# Nanobody mutations against a heavy metal-associated domain

The target was a heavy metal-associated domain-containing protein from Comamonadaceae.

Target sequence: MKSVILKVEGMSCNGCAERIRAGVVAQPGVQNANVSFDQGQARVLYDQQATDESRLVDAVEKLGFRVVSRTAL

Starting nanobody, numbered sequentially rather than by an antibody scheme: QVQLQESGGGLVQPGGSLRLSCAASGDLSNIIMTGWYRQAPGHQRELVAVKSSDGKTGYTESVKGRFTISRDNARKMVYLQMNSLKPEDTAVYYCNAVRFTRTGGIREWYDYWGQGTQVTVSS

Folding the sequences together gives this model.
């Protein structure tokens, strides 16, 4: 299991944060996500054998948001 | 619950150093990461540094090579060593702890925050 913290631009409300969370947890290999509108960030816990950071970034960006940085753990 | 208390902030000249401390108390079970965030007036609180329970670290790009997060599990302390400080590092710095639990299939994230300590970098 690995974690990544994504800095996300384009969240205008808590509804945006929930859309990101729901879309990310639907990805294969994602165990959970915590998305904060106030901080403009998404924390994602995932199985590195099933997915990777680039796929998670793509999932967020396909929802119409921009990932401007990532911090891997 | 978790209580976090920061200390070690202050006024420092550009190029200087400070070491922030965060004392943790309470129920520390299932804390999966600890870290430091900062907030300047008119800005969102932003990630500075994070350390996972298994010892991996991450830093925001603007502080890489200058800041170091460390943890003393026996003393329940988290530290942020800040070197080569710049005026843009001026902010209130907050200690953060994250609990993640999976009980009966229910997955819950909890954030705990300290009160903050002011760091001012000014000549």
């Amino acid at each position: 299991m690995k974690s990544v913290i994504l800095k996300v631009e384009g969240m205008s409300c808590n509804g945006c944060a929930e859309r990101i969370r729901a879309g990310v947890v639907a990805q294969p290999g994602v165990q959970n996500a915590n998305v904060s509108f106030d901080q403009g960030q998404a924390r994602v816990l995932y199985d590195q054998q099933a997915t990777d950071e680039s796929r998670l970034v793509d999932a967020v960006e396909k929802l119409g948001f921009r990932v401007v940085s990532r911090t891997a753990l | 619950q978790v209580q976090l208390q920061e200390s070690g902030g202050g006024l420092v000249q550009p190029g200087g150093s400070l070491r922030l401390s965060c004392a943790a108390s309470g129920d520390l079970s299932n804390i999966i990461m600890t870290g430091w965030y900062r907030q300047a007036p008119g800005h969102q609180r932003e990630l500075v540094a994070v350390k996972s329970s298994d010892g991996k670290t991450g830093y925001t790009e603007s502080v890489k090579g200058r800041f170091t997060i460390s943890r003393d599990n026996a003393r329940k302390m988290v530290y942020l060593q800040m070197n080569s400080l710049k005026p843009e590092d001026t902010a209130v710095y907050y200690c953060n702890a994250v609990r993640f639990t999976r009980t009966g299939g229910i997955r819950e994230w909890y954030d705990y925050w300290g009160q903050g300590t002011q760091v001012t970098v000014s000549s």

All structures were computed, and every statement about binding is a prediction from a modeled interface, not a measurement.

## Round 1: D111->E

Binder D111, in CDR3, formed a salt bridge with R43 on a target strand. Changing it to glutamate was predicted to weaken binding greatly, so the starting design remained the reference. The variant could not be placed reliably on the target. Since glutamate keeps the charge and adds only a methylene, the pairing probably depended on precise reach.

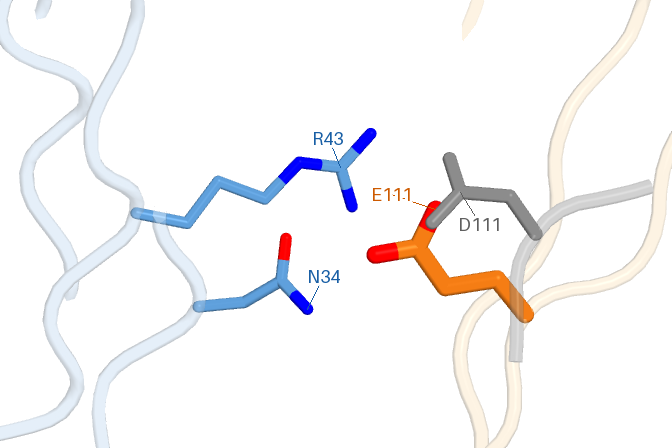
D111->E beside target N34 and R43, with the old side chain gray, the new one orange and target residues blue. Throughout, dashed lines are the polar contacts of just the one model drawn; the discussion ignores those that don't recur across predictions.

## Round 2: S52->R + V98->W

In the binder, S52 of CDR2 had no consistent target partner, and V98 of CDR3 grazed target R43. Together the mutations were predicted to weaken binding sharply, and both were dropped. No dependable complex emerged. Either larger side chain may have been hard to accommodate, but their effects could not be separated.

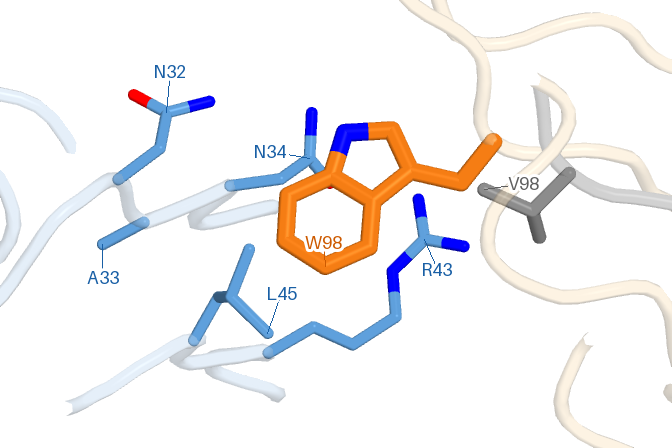
V98->W with target N32, A33, N34, R43 and L45.

## Round 3: S52->P

Binder S52, which made no lasting contact with the target, was next changed alone. Proline was predicted to weaken binding greatly and was not kept. The binding mode became uncertain. A lost contact could not explain this, though proline restricts the backbone and may have distorted CDR2.

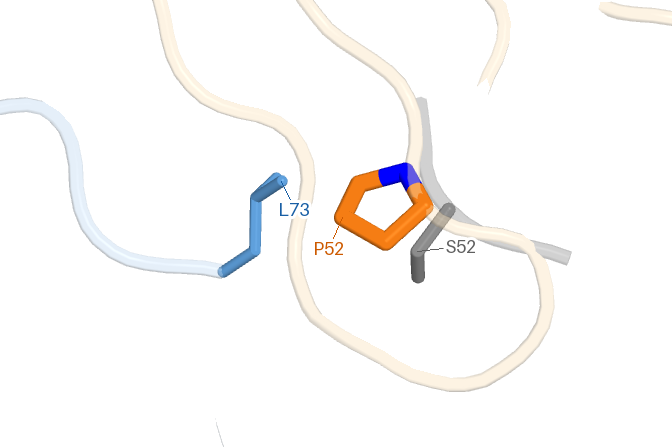
S52->P laid onto the reference pose, with target L73.

## Round 4: F100->P

The ring of binder F100, in CDR3, rested against target strand residues N32 and L45. With proline there, predicted binding was about the same, and the reference stood.

P100 had no steady partner, and binder Y37 lost its hydrogen bond to target R43. Meanwhile, binder E46 gained a salt bridge with target K7, and binder V98 settled against target R43. These gains may have offset the losses.

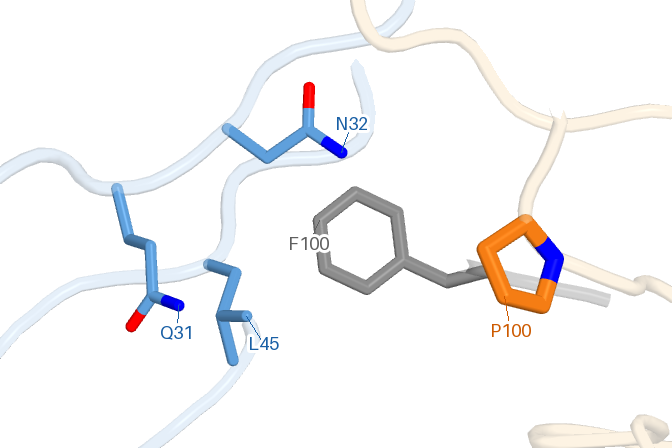
F100->P with target Q31, N32 and L45.

## Round 5: Y59->S + R102->Q

Both binder residues lay at the rim of the interface, where Y59 of CDR2 brushed target T71 and R102 of CDR3 brushed target Q31. The pair was predicted to strengthen binding, and this variant became the reference.

S59 and Q102 kept the same faint contacts, while binder Y37 lost its hydrogen bond to target R43. The contacts therefore did not explain the gain, and neither mutation could be credited alone.

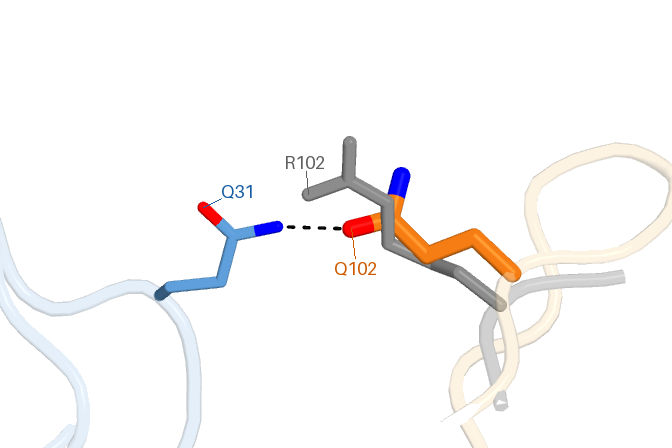
R102->Q with target Q31.

## Round 6: K56->E

Binder K56, in CDR2, lay against L73, the last residue of the target chain. Reversing its charge was predicted to weaken binding, so lysine stayed. E56 still leaned on target L73, which pointed to electrostatics more than lost packing. One possibility was repulsion between glutamate and the carboxylate at the end of the target chain.

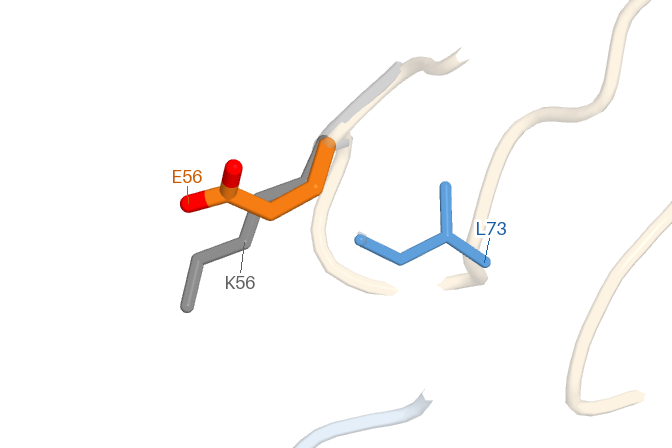
K56->E with target L73.

## Round 7: F100->L

This mutation put a smaller, aliphatic side chain in place of the binder ring that covered target N32 and L45. It was predicted to strengthen binding and was carried into the reference.

L100 only skimmed those two residues, but other parts of the binder engaged. Y37 recovered its hydrogen bond to target R43, V98 closed against the same arginine, and R107 came to rest on target N32. Leucine may have let its neighbors approach while preserving some hydrophobic cover.

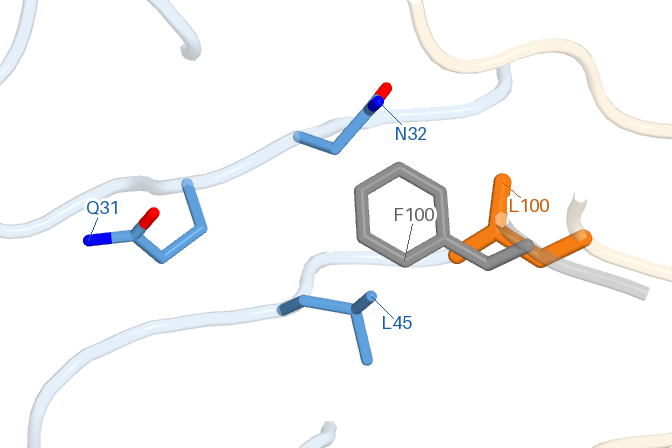
F100->L with target Q31, N32 and L45.

## Round 8: T57->A

Binder T57, in CDR2, made marginal contact with target A72 and L73. Alanine left predicted binding essentially unchanged and was not adopted. A57 stayed just as peripheral, suggesting that the threonine side chain contributed little. Elsewhere, binder L100 gained packing against target N32 and binder R107 a hydrogen bond to the backbone of target Q31, without evident benefit.

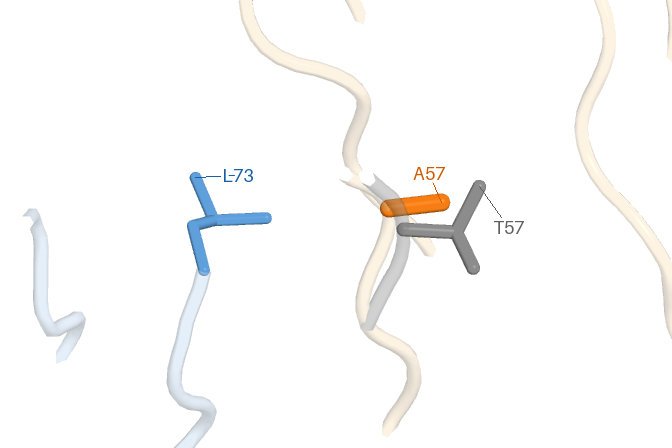
T57->A with target L73.

## Round 9: N96->S + D111->Q

Both CDR3 residues faced target R43: binder N96 touched it lightly, and binder D111 held it in a salt bridge. The combination was predicted to weaken binding severely and was discarded. No trustworthy arrangement of the chains was found. Losing the negative charge opposite the arginine was a plausible cause, consistent with the sensitivity of D111 in round 1, although N96->S may also have contributed.

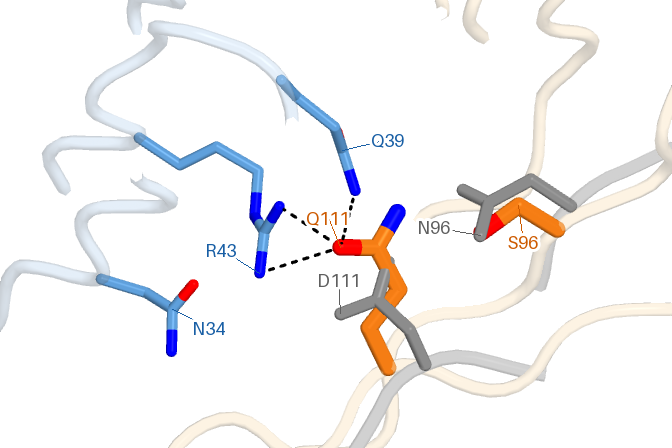
D111->Q and N96->S with target N34, Q39 and R43.

## Round 10: G58->M

Binder G58, in CDR2, lay just within reach of target T71, A72 and L73. Methionine was predicted to weaken binding by a wide margin, and glycine was retained. The variant had no well-defined docking position. There was probably too little room for a long side chain beside the target's last strand, or CDR2 may have needed glycine's backbone freedom.

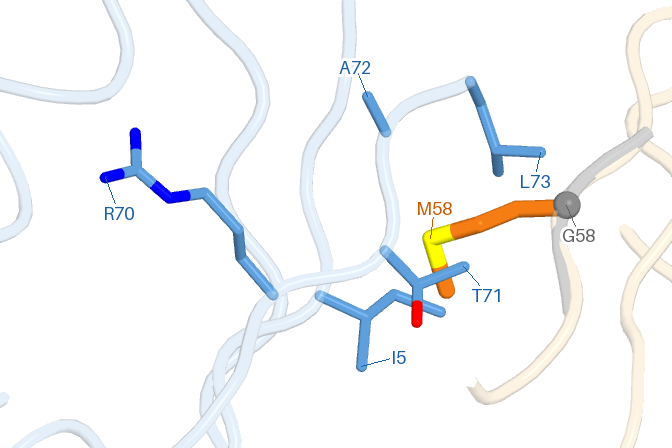
G58->M laid onto the reference pose, with target I5, R70, T71, A72 and L73.

## Round 11: V50->F + L100->M

Binder V50, in CDR2, nestled against the hydrophobic target residues I5 and L73, while binder L100 grazed target N32 and L45. Changing both was predicted to weaken binding greatly, leaving the reference in place. The complex was too uncertain for contacts to be assigned. Phenylalanine may have overfilled a site suited to valine, but this round alone could not distinguish the two mutations.

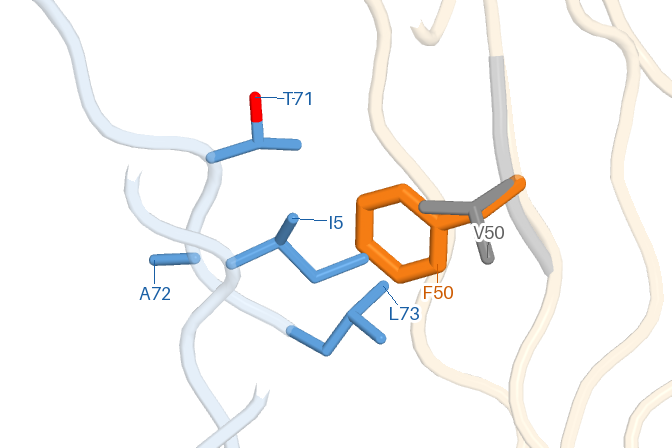
V50->F laid onto the reference pose, with target I5, T71, A72 and L73.

## Round 12: S59->L + L100->M

Binder S59 made only glancing contact with target T71, as binder L100 did with target N32 and L45. Predicted binding held about level, and neither mutation was kept.

L59 remained loosely associated with target T71, while M100 sat more firmly against target L45. Unless the two effects canceled, flexible methionine was an acceptable substitute for leucine. That made V50->F the likelier source of the loss in round 11.

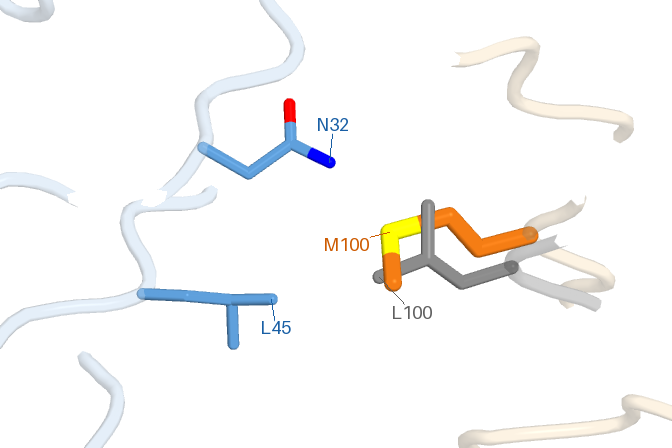
L100->M with target N32 and L45.

## Round 13: N96->D + R107->I

In the binder's CDR3, N96 lightly touched target R43 and R107 lay against target N32. This pair was predicted to weaken binding drastically and was set aside. Modeling gave no reliable bound structure. An added carboxylate might have disturbed the pairing of binder D111 with target R43, or isoleucine might have suited the polar target N32 poorly. Neither explanation was tested alone.

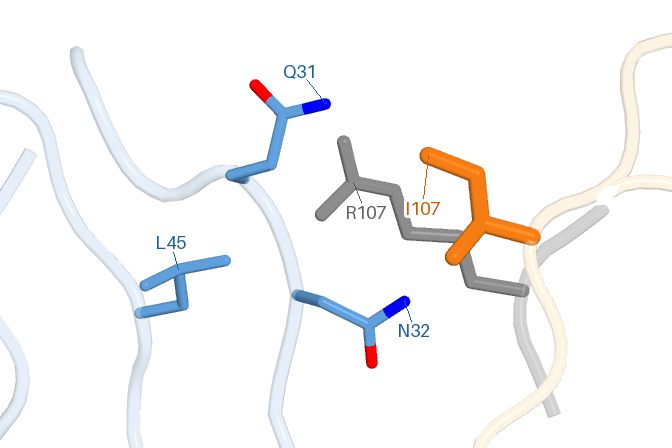
R107->I with target Q31, N32 and L45.

## Round 14: R107->S

Binder R107, which rested on target N32, was now the only residue changed. Serine was predicted to strengthen binding greatly, making this variant the new reference.

S107 formed a hydrogen bond with target N32, and binder L100 drew closer to pack against the same residue. A short hydroxyl side chain probably matched the asparagine amide better than a long, charged one, and it may have left more room for the leucine.

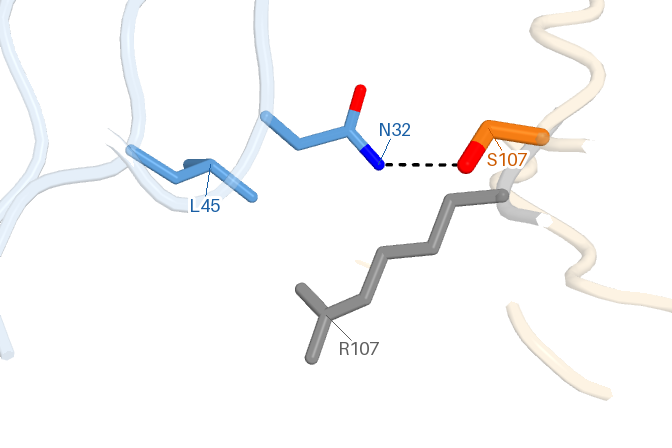
R107->S with target N32 and L45.

## Round 15: T57->Y

Binder T57 still sat at the fringe of target A72 and L73. Tyrosine made no appreciable difference to predicted binding, so the reference kept threonine. Despite its size, Y57 made only the same slight contacts. With both alanine and tyrosine tolerated, this side chain probably pointed mostly away from the interface.

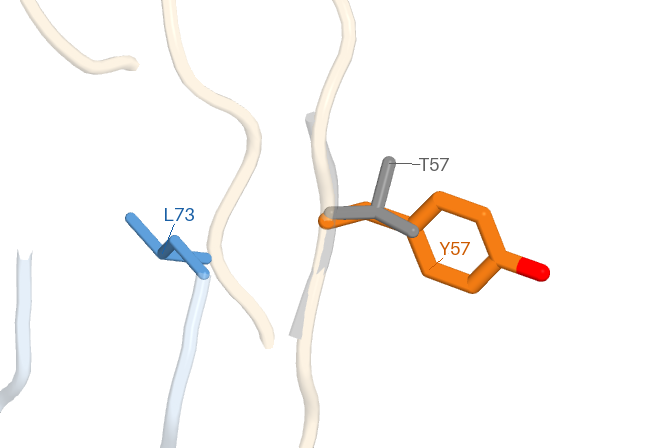
T57->Y with target L73.

## Round 16: L100->I

In the reference, binder L100 was in close contact with target N32. Its isomer isoleucine was predicted to weaken binding and was rejected. I100 only brushed target N32 and L45, and binder V98 lost its packing against target R43. Moving the branch next to the backbone may have shifted CDR3, suggesting that shape mattered here as well as hydrophobicity.

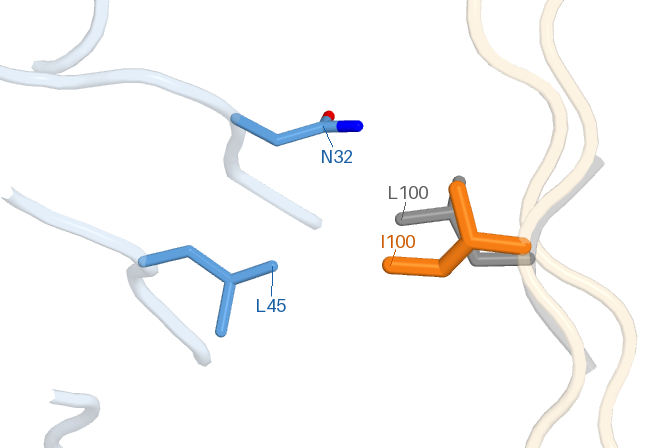
L100->I with target N32 and L45.

## Final design: Y59->S + F100->L + R102->Q + R107->S

The best design was the reference from round 14, which also carried the mutations from rounds 5 and 7. Together these were predicted to strengthen binding greatly over the starting nanobody, and the interface was modeled with confidence.

Final sequence: QVQLQESGGGLVQPGGSLRLSCAASGDLSNIIMTGWYRQAPGHQRELVAVKSSDGKTGSTESVKGRFTISRDNARKMVYLQMNSLKPEDTAVYYCNAVRLTQTGGISEWYDYWGQGTQVTVSS

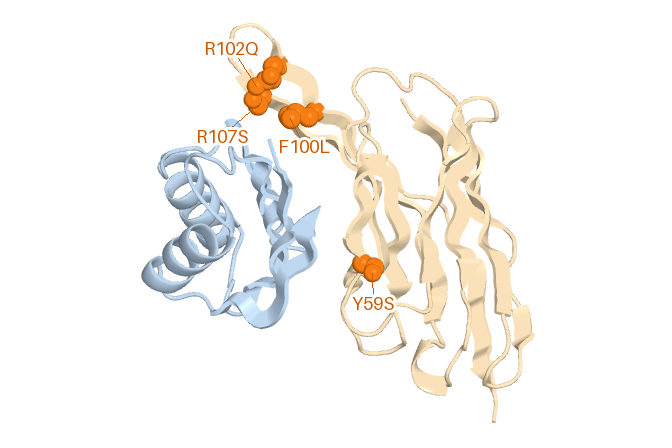
The whole final complex, with the target pale blue, the binder pale orange and side chains that differ from the start as orange spheres.

## What the predictions favored against this target

Around target R43, the predictions favored a short acidic side chain at binder position 111, with aspartate forming the salt bridge and binder V98 packed alongside. At target N32 they favored a small hydrogen-bonding residue, serine, at binder position 107. Leucine suited binder position 100 better than phenylalanine or isoleucine, and methionine appeared tolerable.

The target surface formed by I5, T71 and L73 was covered by aliphatic binder residues M33, L47 and V50. Lysine was preferred to glutamate at binder position 56, where it lay against target L73 and, in the final model, hydrogen-bonded to the backbone of target M1.

Binder W109 spanned target N32, A33, N34, R43 and L45, with hydrogen bonds to N32 and the A33 backbone. In the binder framework, Y37 hydrogen-bonded to target Q41 and Q44 to the backbone of target D38, while Q44 and W113 both contacted target Q39. These binder residues, like M33 and L47, were never varied, so the case for keeping them rested on modeled contacts alone.

The predictions argued against lengthening binder D111, putting proline at 52 or adding bulk at 58. Neutralizing D111, replacing N96, placing large residues at 50, 52 or 98, and putting isoleucine at 107 also looked risky, though each was tried only in a pair. Binder position 57 accepted both small and large side chains, with little predicted gain from either.